# Fitting a minibinder to a basic surface on a Gimesia DUF4304 protein

Arginine and lysine pose a double problem for a binder: their tips are charged and well hydrated, while their long, flexible stems are greasy. The site considered here, on a DUF4304 domain-containing protein from Gimesia, is rich in both, spread over helix, strand and loop. Every structure and every conclusion about binding below comes from computational prediction, with nothing measured.

Target sequence: MNQVLKELVIPKLRGIGFRGSMPHFRRLRDEQTDLLTFQFSTSGGKFVVEVAFASAGPFETSWGKIIERKKLTAHDLNNRLRLGPKVDGENDFWFIYEGANARPMHELAELLNTHIQTEAETYWNREN

Starting minibinder, 66 residues: QRLSEAQVQELVRRFDQYENPGSPSEIASMAREAIRVFGLSREQVIEFFEDEFFIDEDELRSALNQ

Computed backbone of the complex, before any changes:
Amino acid sequence: MNQVLKELVIPKLRGIGFRGSMPHFRRLRDEQTDLLTFQFSTSGGKFVVEVAFASAGPFETSWGKIIERKKLTAHDLNNRLRLGPKVDGENDFWFIYEGANARPMHELAELLNTHIQTEAETYWNREN
Amino acid sequence: QRLSEAQVQELVRRFDQYENPGSPSEIASMAREAIRVFGLSREQVIEFFEDEFFIDEDELRSALNQ
């Protein structure tokens, strides 16, 4: 799955201004840092994608740690969105590429690209 | 001496193919490729990795000294 993401998703992410490397990507805007983080299941075969944003300055966590914007990840923020189709309002979608309910990896990549371009961009731009 | 946009895109394309680009061995391999294949100066390599991958100068120096 990593190779499919590197071929079909990461280049498009860079094309909209994101930089970094798997699993953490950041788009540094003048007033805001946009965040996208991949999280693979420790048991393998599936992953989630979470997005967040923060003010452009250094970020202070709820436990007092200061994180520079170039090192910030979506997992550092409490307010974040998991990408993917919603079921009964639940935000717990997994991209499954092995085992039960697995889908072809290129279909998962295209689904993810769609949600980045729609759901994630809406979320990153919500505070005008 | 700034890299051209075409040089940046080709370097990014090559380095996105690494399995674990955050590892010291892969950072060092990427940096050596940039120097030997693309003829980058040390300063160009530092700027490229910080700007495109957010790998800071200390991480890069540590990886290259292995």
């Amino acid at each position: 799955m990593n190779q499919v993401l590197k071929e079909l998703v990461i280049p498009k992410l860079r094309g909209i201004g994101f930089r970094g490397s798997m699993p953490h990507f950041r788009r540094l805007r003048d007033e805001q840092t946009d965040l996208l983080t991949f999280q693979f299941s420790t048991s393998g075969g599936k992953f989630v994608v979470e997005v967040a944003f923060a003010s452009a300055g250094p970020f202070e966590t709820s436990w007092g740690k200061i994180i520079e914007r170039k090192k910030l990840t979506a997992h550092d923020l409490n307010n974040r969105l998991r990408l993917g189709p919603k079921v009964d309002g639940e935000n717990d979608f997994w991209f499954i590429y092995e085992g039960a309910n697995a889908r072809p990896m290129h279909e998962l990549a295209e689904l993810l690209n769609t949600h980045i371009q729609t759901e994630a961009e809406t979320y990153w731009n919500r505070e005008n | 001496q700034r890299l051209s946009e075409a040089q940046v895109q080709e370097l990014v394309r090559r380095f996105d193919q690494y399995e674990n680009p955050g590892s010291p061995s892969e950072i060092a391999s990427m940096a050596r490729e940039a120097i030997r294949v693309f003829g980058l100066s040390r300063e160009q390599v530092i700027e490229f990795f910080e700007d495109e991958f957010f790998i800071d100068e200390d991480e890069l120096r540590s990886a290259l000294n292995q």

The binder approaches with helix 1, helix 3 and the loop after each, plus a glutamate from helix 4. Each variant is built on the best design so far, called the reference, and compared with it.

## 1. Position 51

Introduced into the starting design, threonine in place of Asp51 produces a predicted gain in binding. Both residues, in helix 3, only graze the target's Arg19, so the local contacts do not explain it.

The interface shifts elsewhere. Binder Tyr18 now rests on target Ser21, and binder Asn20 makes a backbone hydrogen bond with target Met22. In exchange, the binder's Asp16, Gln17 and Tyr18 give up polar links to the target's Arg14, Gln3 and Lys6, respectively. Thr51 is carried forward.

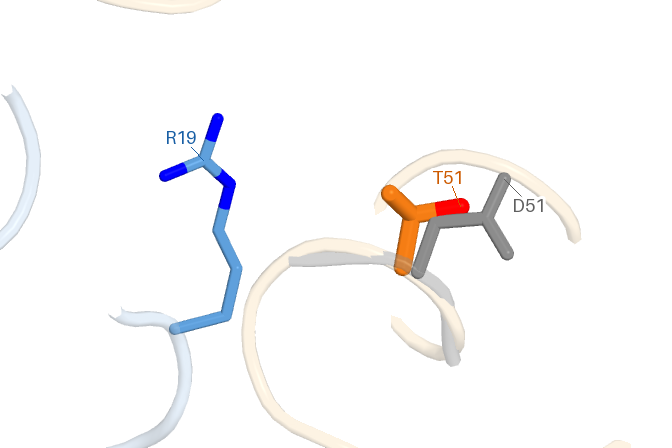
Threonine in place of Asp51 near target Arg19, with the old side chain in gray, the new one in orange and target residues in blue. In every panel, a dashed line is a polar contact in that particular model; only those that persist from model to model count as bonds in the text.

## 2. Position 53

With glycine in place of Phe53, predicted binding goes down sharply, and the binder can no longer be placed reliably. In the reference, this helix 3 ring lies against the target's Arg14. Glycine removes that surface and is also a poor helix former, and either could contribute. Phe53 stays.

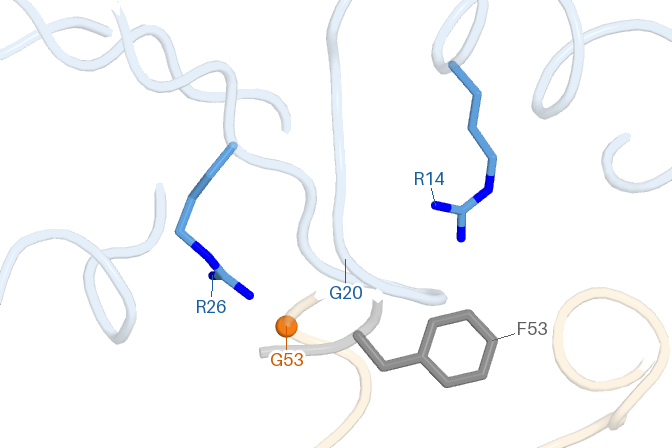
Glycine in place of Phe53, with target Arg14, Gly20 and Arg26.

## 3. Position 18

The effect of methionine in place of Tyr18 on modelled binding is strongly negative, with no dependable docking geometry. The tyrosine sits in the loop after helix 1 and leans on target Ser21. A flexible methionine may be unable to support the loop as a rigid ring does, though there is no trustworthy complex in which to check this. The reference is unchanged.

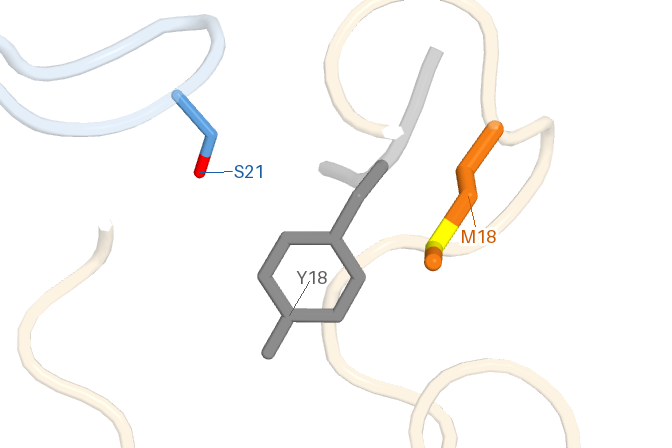
Methionine in place of Tyr18 near target Ser21, with the variant overlaid on the reference pose.

## 4. Position 53

Consider tyrosine in place of Phe53, which improves predicted binding. The ring now packs against target Ser21, where phenylalanine lay against Arg14. Binder Asp16 recovers its salt bridge to target Arg14, binder Gln17 recovers its hydrogen bond to target Gln3, and binder Glu52 settles against target Arg19. The contacts that binder Tyr18 and Asn20 acquired in variant 1 disappear.

Tyrosine keeps the flat surface and adds a polar edge, which plausibly suits these polar surroundings, although no hydrogen bond from its hydroxyl to the target is evident. Tyr53 joins Thr51 in the reference.

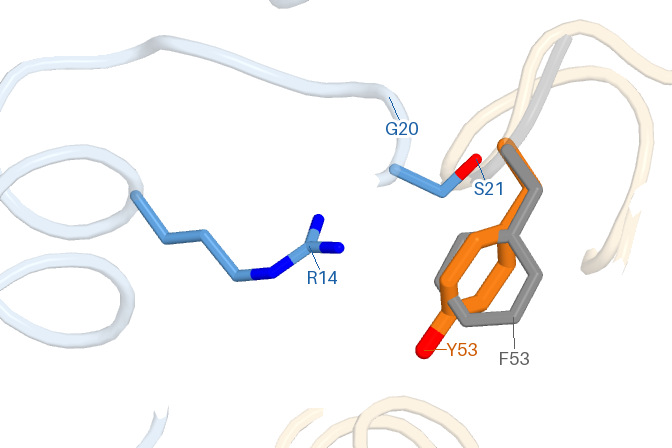
Tyrosine in place of Phe53, with target Arg14, Gly20 and Ser21.

## 5. Position 54

Introduced into this reference, threonine in place of Phe54 produces a large loss in computed binding. Phe54, in the loop after helix 3, nestles among the target's Arg19, Gly20, Arg26, Leu28 and Lys70, while its backbone hydrogen-bonds to target Lys71. Here the stems of basic residues help to line a hydrophobic pocket.

Threonine keeps only the packing against Arg19. It adds a hydrogen bond to Arg26, and binder Glu50 forms a salt bridge with target Lys70, but these polar links apparently cannot pay for the vacated pocket. The mutation is dropped.

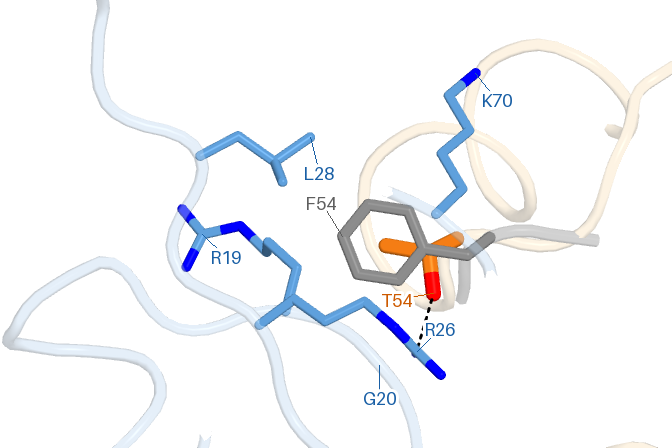
Threonine in place of Phe54 among target Arg19, Gly20, Arg26, Leu28 and Lys70.

## 6. Position 54

What happens to predicted binding with glycine in place of Phe54 is that it falls steeply, and no convincing complex emerges. Glycine offers nothing to the pocket around target Leu28 and probably loosens the binder loop as well. Together with the threonine result, this suggests that the ring anchors the interface. Phe54 is retained.

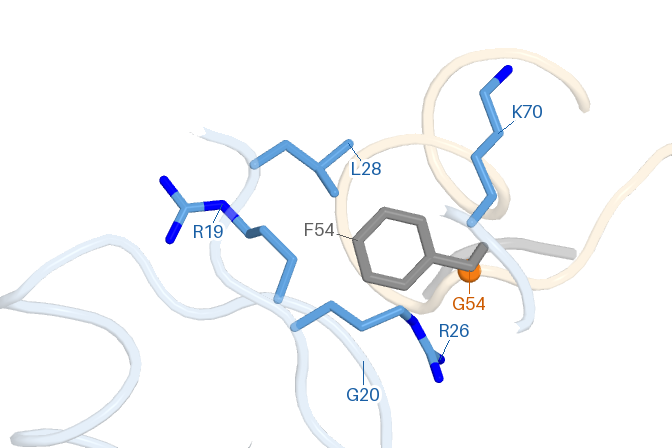
Glycine in place of Phe54, with target Arg19, Gly20, Arg26, Leu28 and Lys70.

## 7. Positions 52 and 54

The effect of isoleucine in place of Glu52, together with glycine in place of Phe54, is strongly negative for predicted binding, and the binder's placement is again uncertain. In the reference, Glu52 of helix 3 forms salt bridges with target Arg14 and Arg19, and its backbone hydrogen-bonds to target Arg14 and Gly20.

Isoleucine cannot make those salt bridges, but Gly54 alone already unsettles the complex, so the cost of Ile52 cannot be read from this variant. Neither mutation is kept.

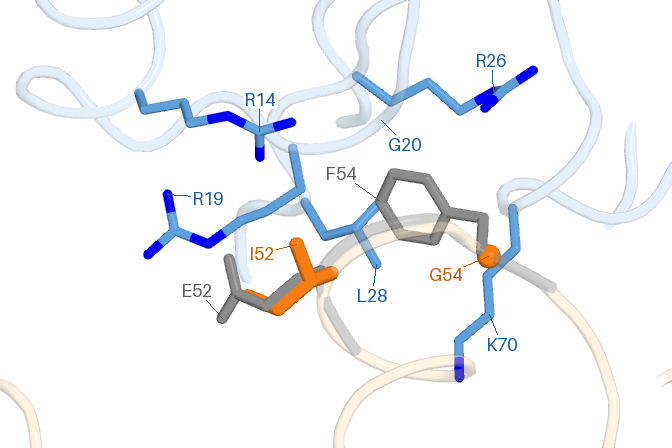
Isoleucine in place of Glu52 and glycine in place of Phe54, overlaid on the reference pose, with target Arg14, Arg19, Gly20, Arg26, Leu28 and Lys70.

## 8. Position 55

Consider phenylalanine in place of Ile55, which leaves modelled binding about where it was. This loop isoleucine has no consistent contact with the target, and the larger ring only brushes target Ser21, while binder Glu52 stops packing against target Arg19. The extra bulk seems to find little to cover, even next door to the anchor. Ile55 remains.

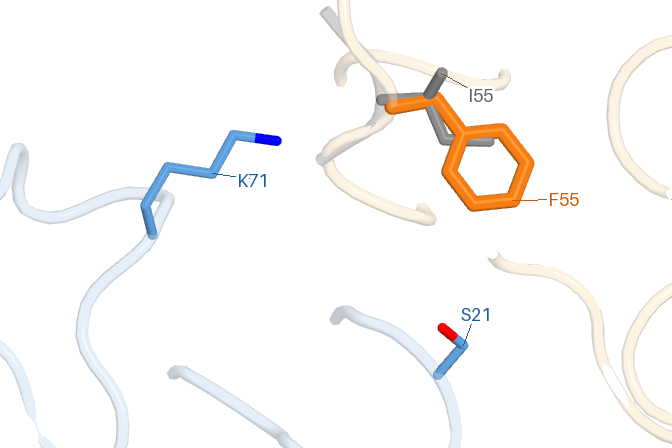
Phenylalanine in place of Ile55, with target Ser21 and Lys71.

## 9. Position 16

Introduced into the reference, leucine in place of Asp16 produces a large predicted loss in binding. The helix 1 aspartate pairs with target Arg14, whereas leucine engages the target only through a backbone hydrogen bond to Lys6. Binder Gln17 also lets go of target Gln3, and binder Glu52 and Tyr53 lose their packing on target Arg19 and Ser21.

Variant 1 improved while losing the same salt bridge, so that bond is unlikely to be the whole explanation. A bulky hydrophobic group here may disturb how both helices sit. Asp16 stays.

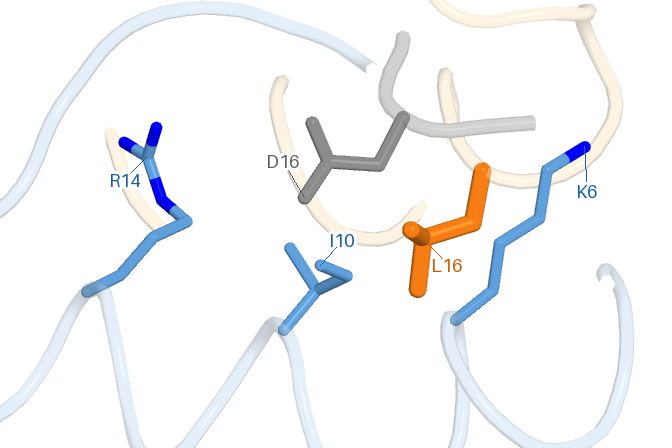
Leucine in place of Asp16, with target Lys6, Ile10 and Arg14.

## 10. Position 22

With glutamate in place of Gly22, computed binding essentially stays put. Neither residue, in the loop before helix 2, makes a lasting contact with the target. Added negative charge seems to earn nothing without a partner in reach, even against a basic site, and the mutation is not adopted.

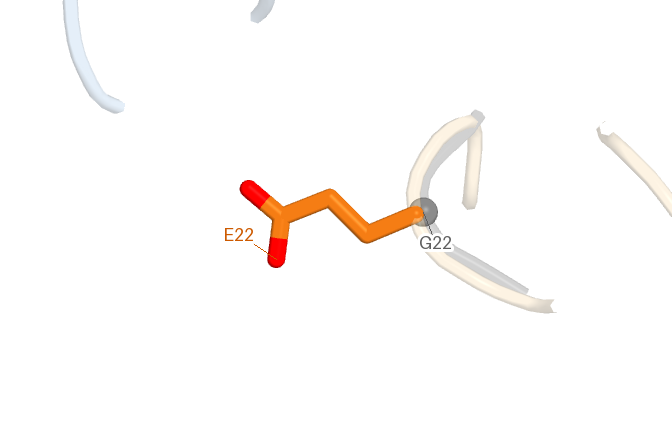
Glutamate in place of Gly22, with no target residue close enough to be drawn.

## 11. Positions 21 and 52

The effect of serine in place of Pro21, combined with glutamine in place of Glu52, is roughly neutral for predicted binding. The binder's loop proline packs on the target's Ser21; its replacement does not, and binder Asn20 takes up that contact. Gln52 loses the links to target Arg14 and Arg19 but preserves the backbone hydrogen bond with target Gly20.

The Glu52 salt bridges may therefore matter less than they appear to, although one mutation could be masking the other. The reference stands.

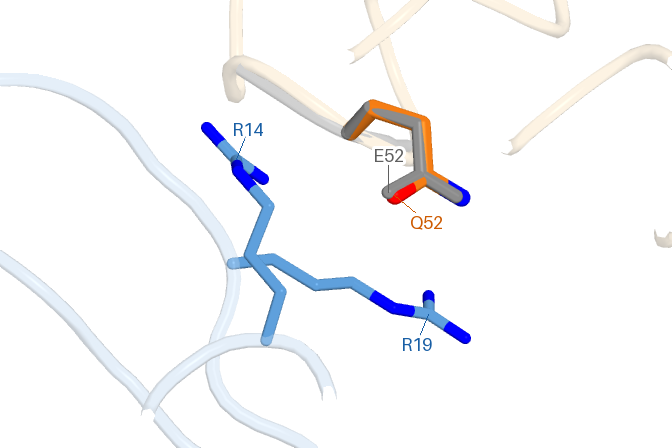
Glutamine in place of Glu52, with target Arg14 and Arg19.

## 12. Position 54

Consider tyrosine in place of Phe54, which greatly worsens predicted binding. The ring still packs against target Arg19, Arg26, Leu28 and Lys70, and the backbone bond to Lys71 survives. However, contact with target Gly20 is lost, as is the salt bridge from binder Asp56 to target Lys71.

These are modest changes for so large a penalty. The pocket may have no room for the hydroxyl, or no way to compensate for stripping its water. The same addition that helps at position 53 hurts one residue along, and Phe54 is kept.

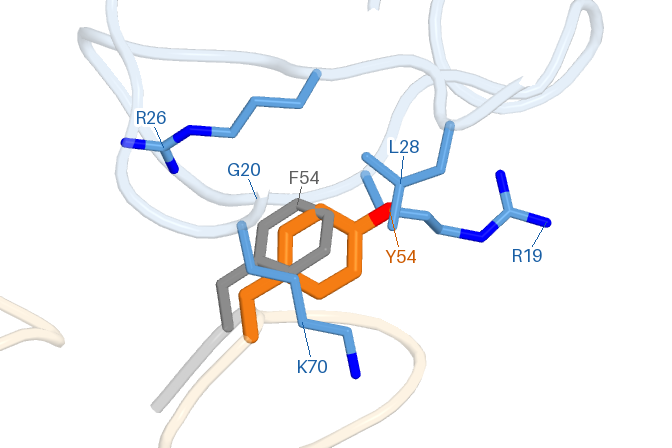
Tyrosine in place of Phe54 among target Arg19, Gly20, Arg26, Leu28 and Lys70.

## 13. Positions 53 and 59

Introduced together, phenylalanine in place of Tyr53 and alanine in place of Glu59 produce a loss in modelled binding. Phenylalanine still packs on target Ser21, and alanine gives up only a glancing contact between helix 4 and target Lys71, so the contacts explain little.

The direction agrees with the preference for tyrosine in variant 4, but any contribution from Ala59 cannot be separated out. Both mutations are discarded.

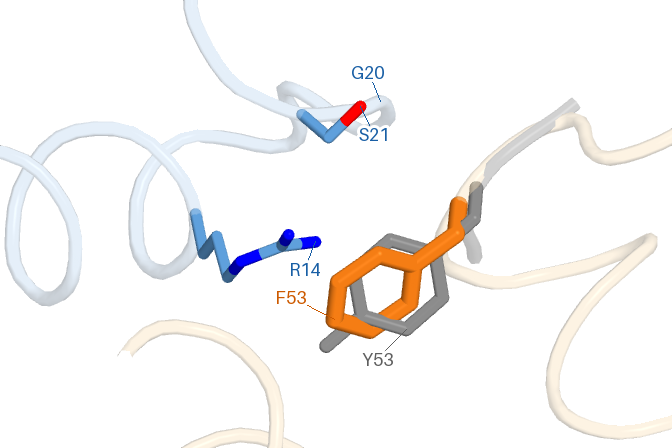
Phenylalanine in place of Tyr53, with target Arg14, Gly20 and Ser21.

## 14. Position 50

What happens to predicted binding with tyrosine in place of Glu50 is that it goes down. The helix 3 glutamate has no persistent target contact in the reference, and tyrosine does gain one, lying against target Lys70. Meanwhile binder Glu52 loses its packing on target Arg19, and binder Asp56 loses its salt bridge to target Lys71.

Since Lys70 also lines the pocket for binder Phe54, the new ring may be disturbing a better arrangement nearby. Glu50 remains.

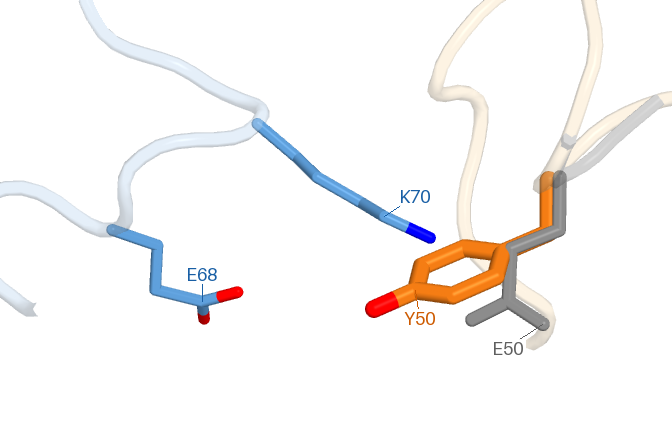
Tyrosine in place of Glu50, with target Glu68 and Lys70.

## 15. Position 53

The effect of glutamine in place of Tyr53 on computed binding is strongly negative, leaving the binder without a well-defined position on the target. Glutamine is polar and comfortable in a helix, but lacks the broad face that tyrosine sets against target Ser21. With glycine also faring badly and both aromatic residues supporting a complex, the ring looks like the main requirement. Tyr53 stays.

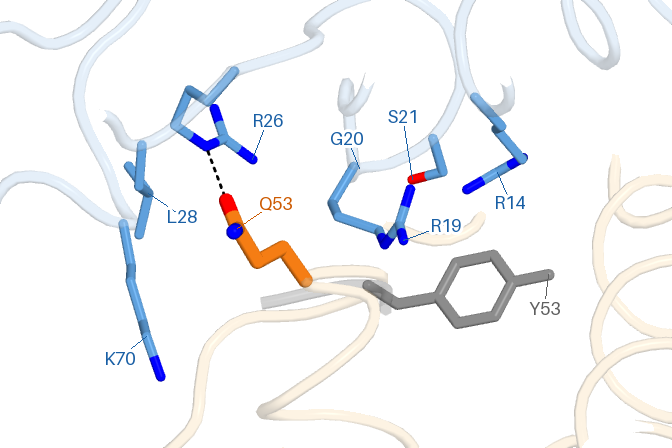
Glutamine in place of Tyr53, with target Arg14, Arg19, Gly20, Ser21, Arg26, Leu28 and Lys70.

## 16. Position 12

Consider serine in place of Val12, which improves predicted binding. The helix 1 valine packs against target Arg14, while serine scarcely reaches it. Binder Tyr53 now packs on that arginine, and binder Arg13 comes to rest on target Pro11.

One reading is that removing the branched side chain gives Arg14 room to settle against the tyrosine ring. Ser12 enters the reference.

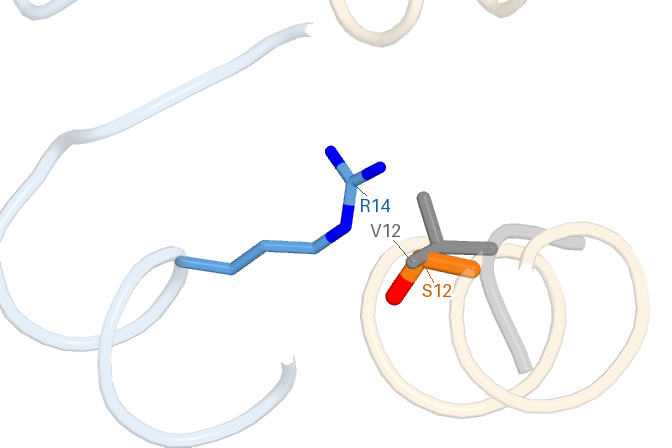
Serine in place of Val12 beside target Arg14.

## 17. Positions 19 and 31

Introduced into the updated reference, aspartate in place of Glu19 and valine in place of Ala31 produce a predicted gain in binding. The loop glutamate only skims target Lys6. The shorter aspartate forms a salt bridge with it, hydrogen-bonds to target Asn2 and packs against target Met22. Nearby, the backbone of binder Gln17 bonds to target Lys6, and binder Asn20 gains backbone hydrogen bonds with target Ser21 and Met22.

A shorter carboxylate may let the loop sit closer. Position 31, in helix 2, has no regular target contact with either residue, but Val31 could act through the fold, so the credit belongs to the pair. Both are carried forward.

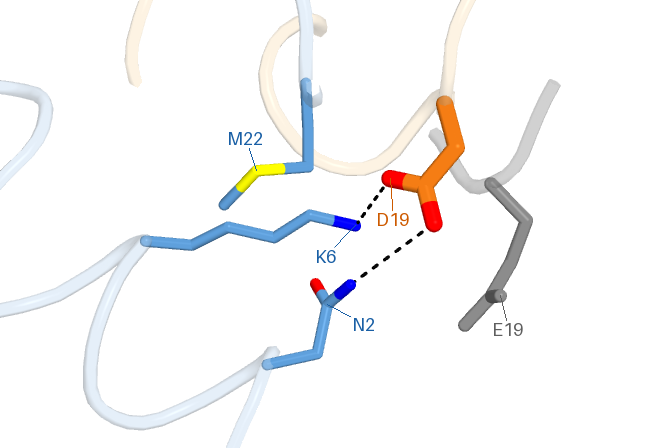
Aspartate in place of Glu19, with target Asn2, Lys6 and Met22.

## 18. Position 25

With alanine in place of Ser25, modelled binding stays about the same. This helix 2 position has no sustained contact with the target before or after the mutation, which fits the lack of effect. Ser25 is retained.

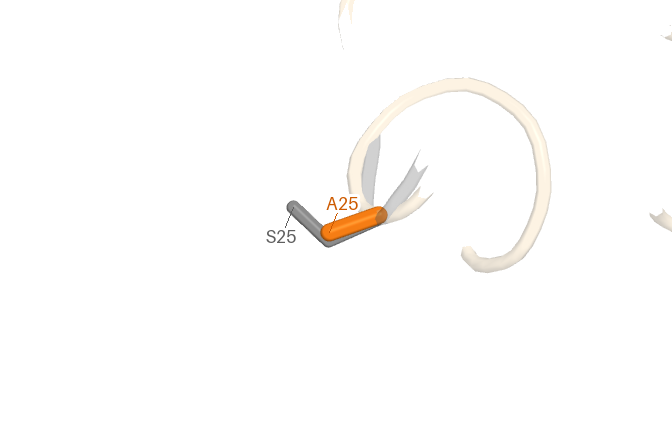
Alanine in place of Ser25, with no target residue near enough to be drawn.

## The resulting design

The best design is variant 17, which differs from the start by Ser12, Asp19, Val31, Thr51 and Tyr53. Its interface is modelled with confidence, and it is predicted to bind far better than the starting design.

Final sequence: QRLSEAQVQELSRRFDQYDNPGSPSEIASMVREAIRVFGLSREQVIEFFETEYFIDEDELRSALNQ

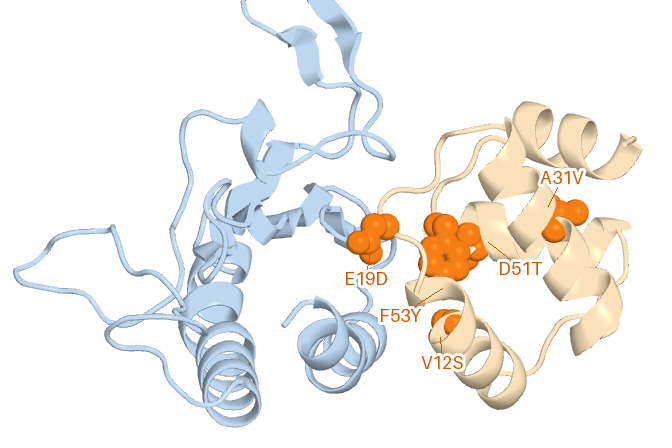
The final complex, with the target in pale blue, the binder in pale orange and side chains that differ from the start as orange spheres.

## What this target wants

The predictions favor neighbouring aromatic residues with distinct jobs. Binder position 54 calls for phenylalanine in the pocket formed by target Arg19, Gly20, Arg26, Leu28 and Lys70; threonine, glycine and even tyrosine fare much worse. Position 53 calls for a ring, preferably tyrosine, across target Arg14, Gly20 and Ser21, with a small serine at position 12 leaving room nearby.

Around them, the models favor well-placed carboxylates: binder Asp16 facing target Arg14, Asp56 facing target Lys71, and Asp19 facing target Lys6, though Asp19 was tried only alongside Val31. Binder Glu52 pairs with target Arg14 and Arg19, but its charge may be dispensable. Hydrogen bonds from binder Gln17 and Asn20 secure the edge at target Gln3, Lys6, Ser21 and Met22. Thr51 is also preferred, for reasons its contacts do not reveal.

The predictions argue against removing either central ring, and against leucine at position 16, methionine at 18 or tyrosine at 50. Bulk or charge added where the target is largely out of reach is expected to bring little.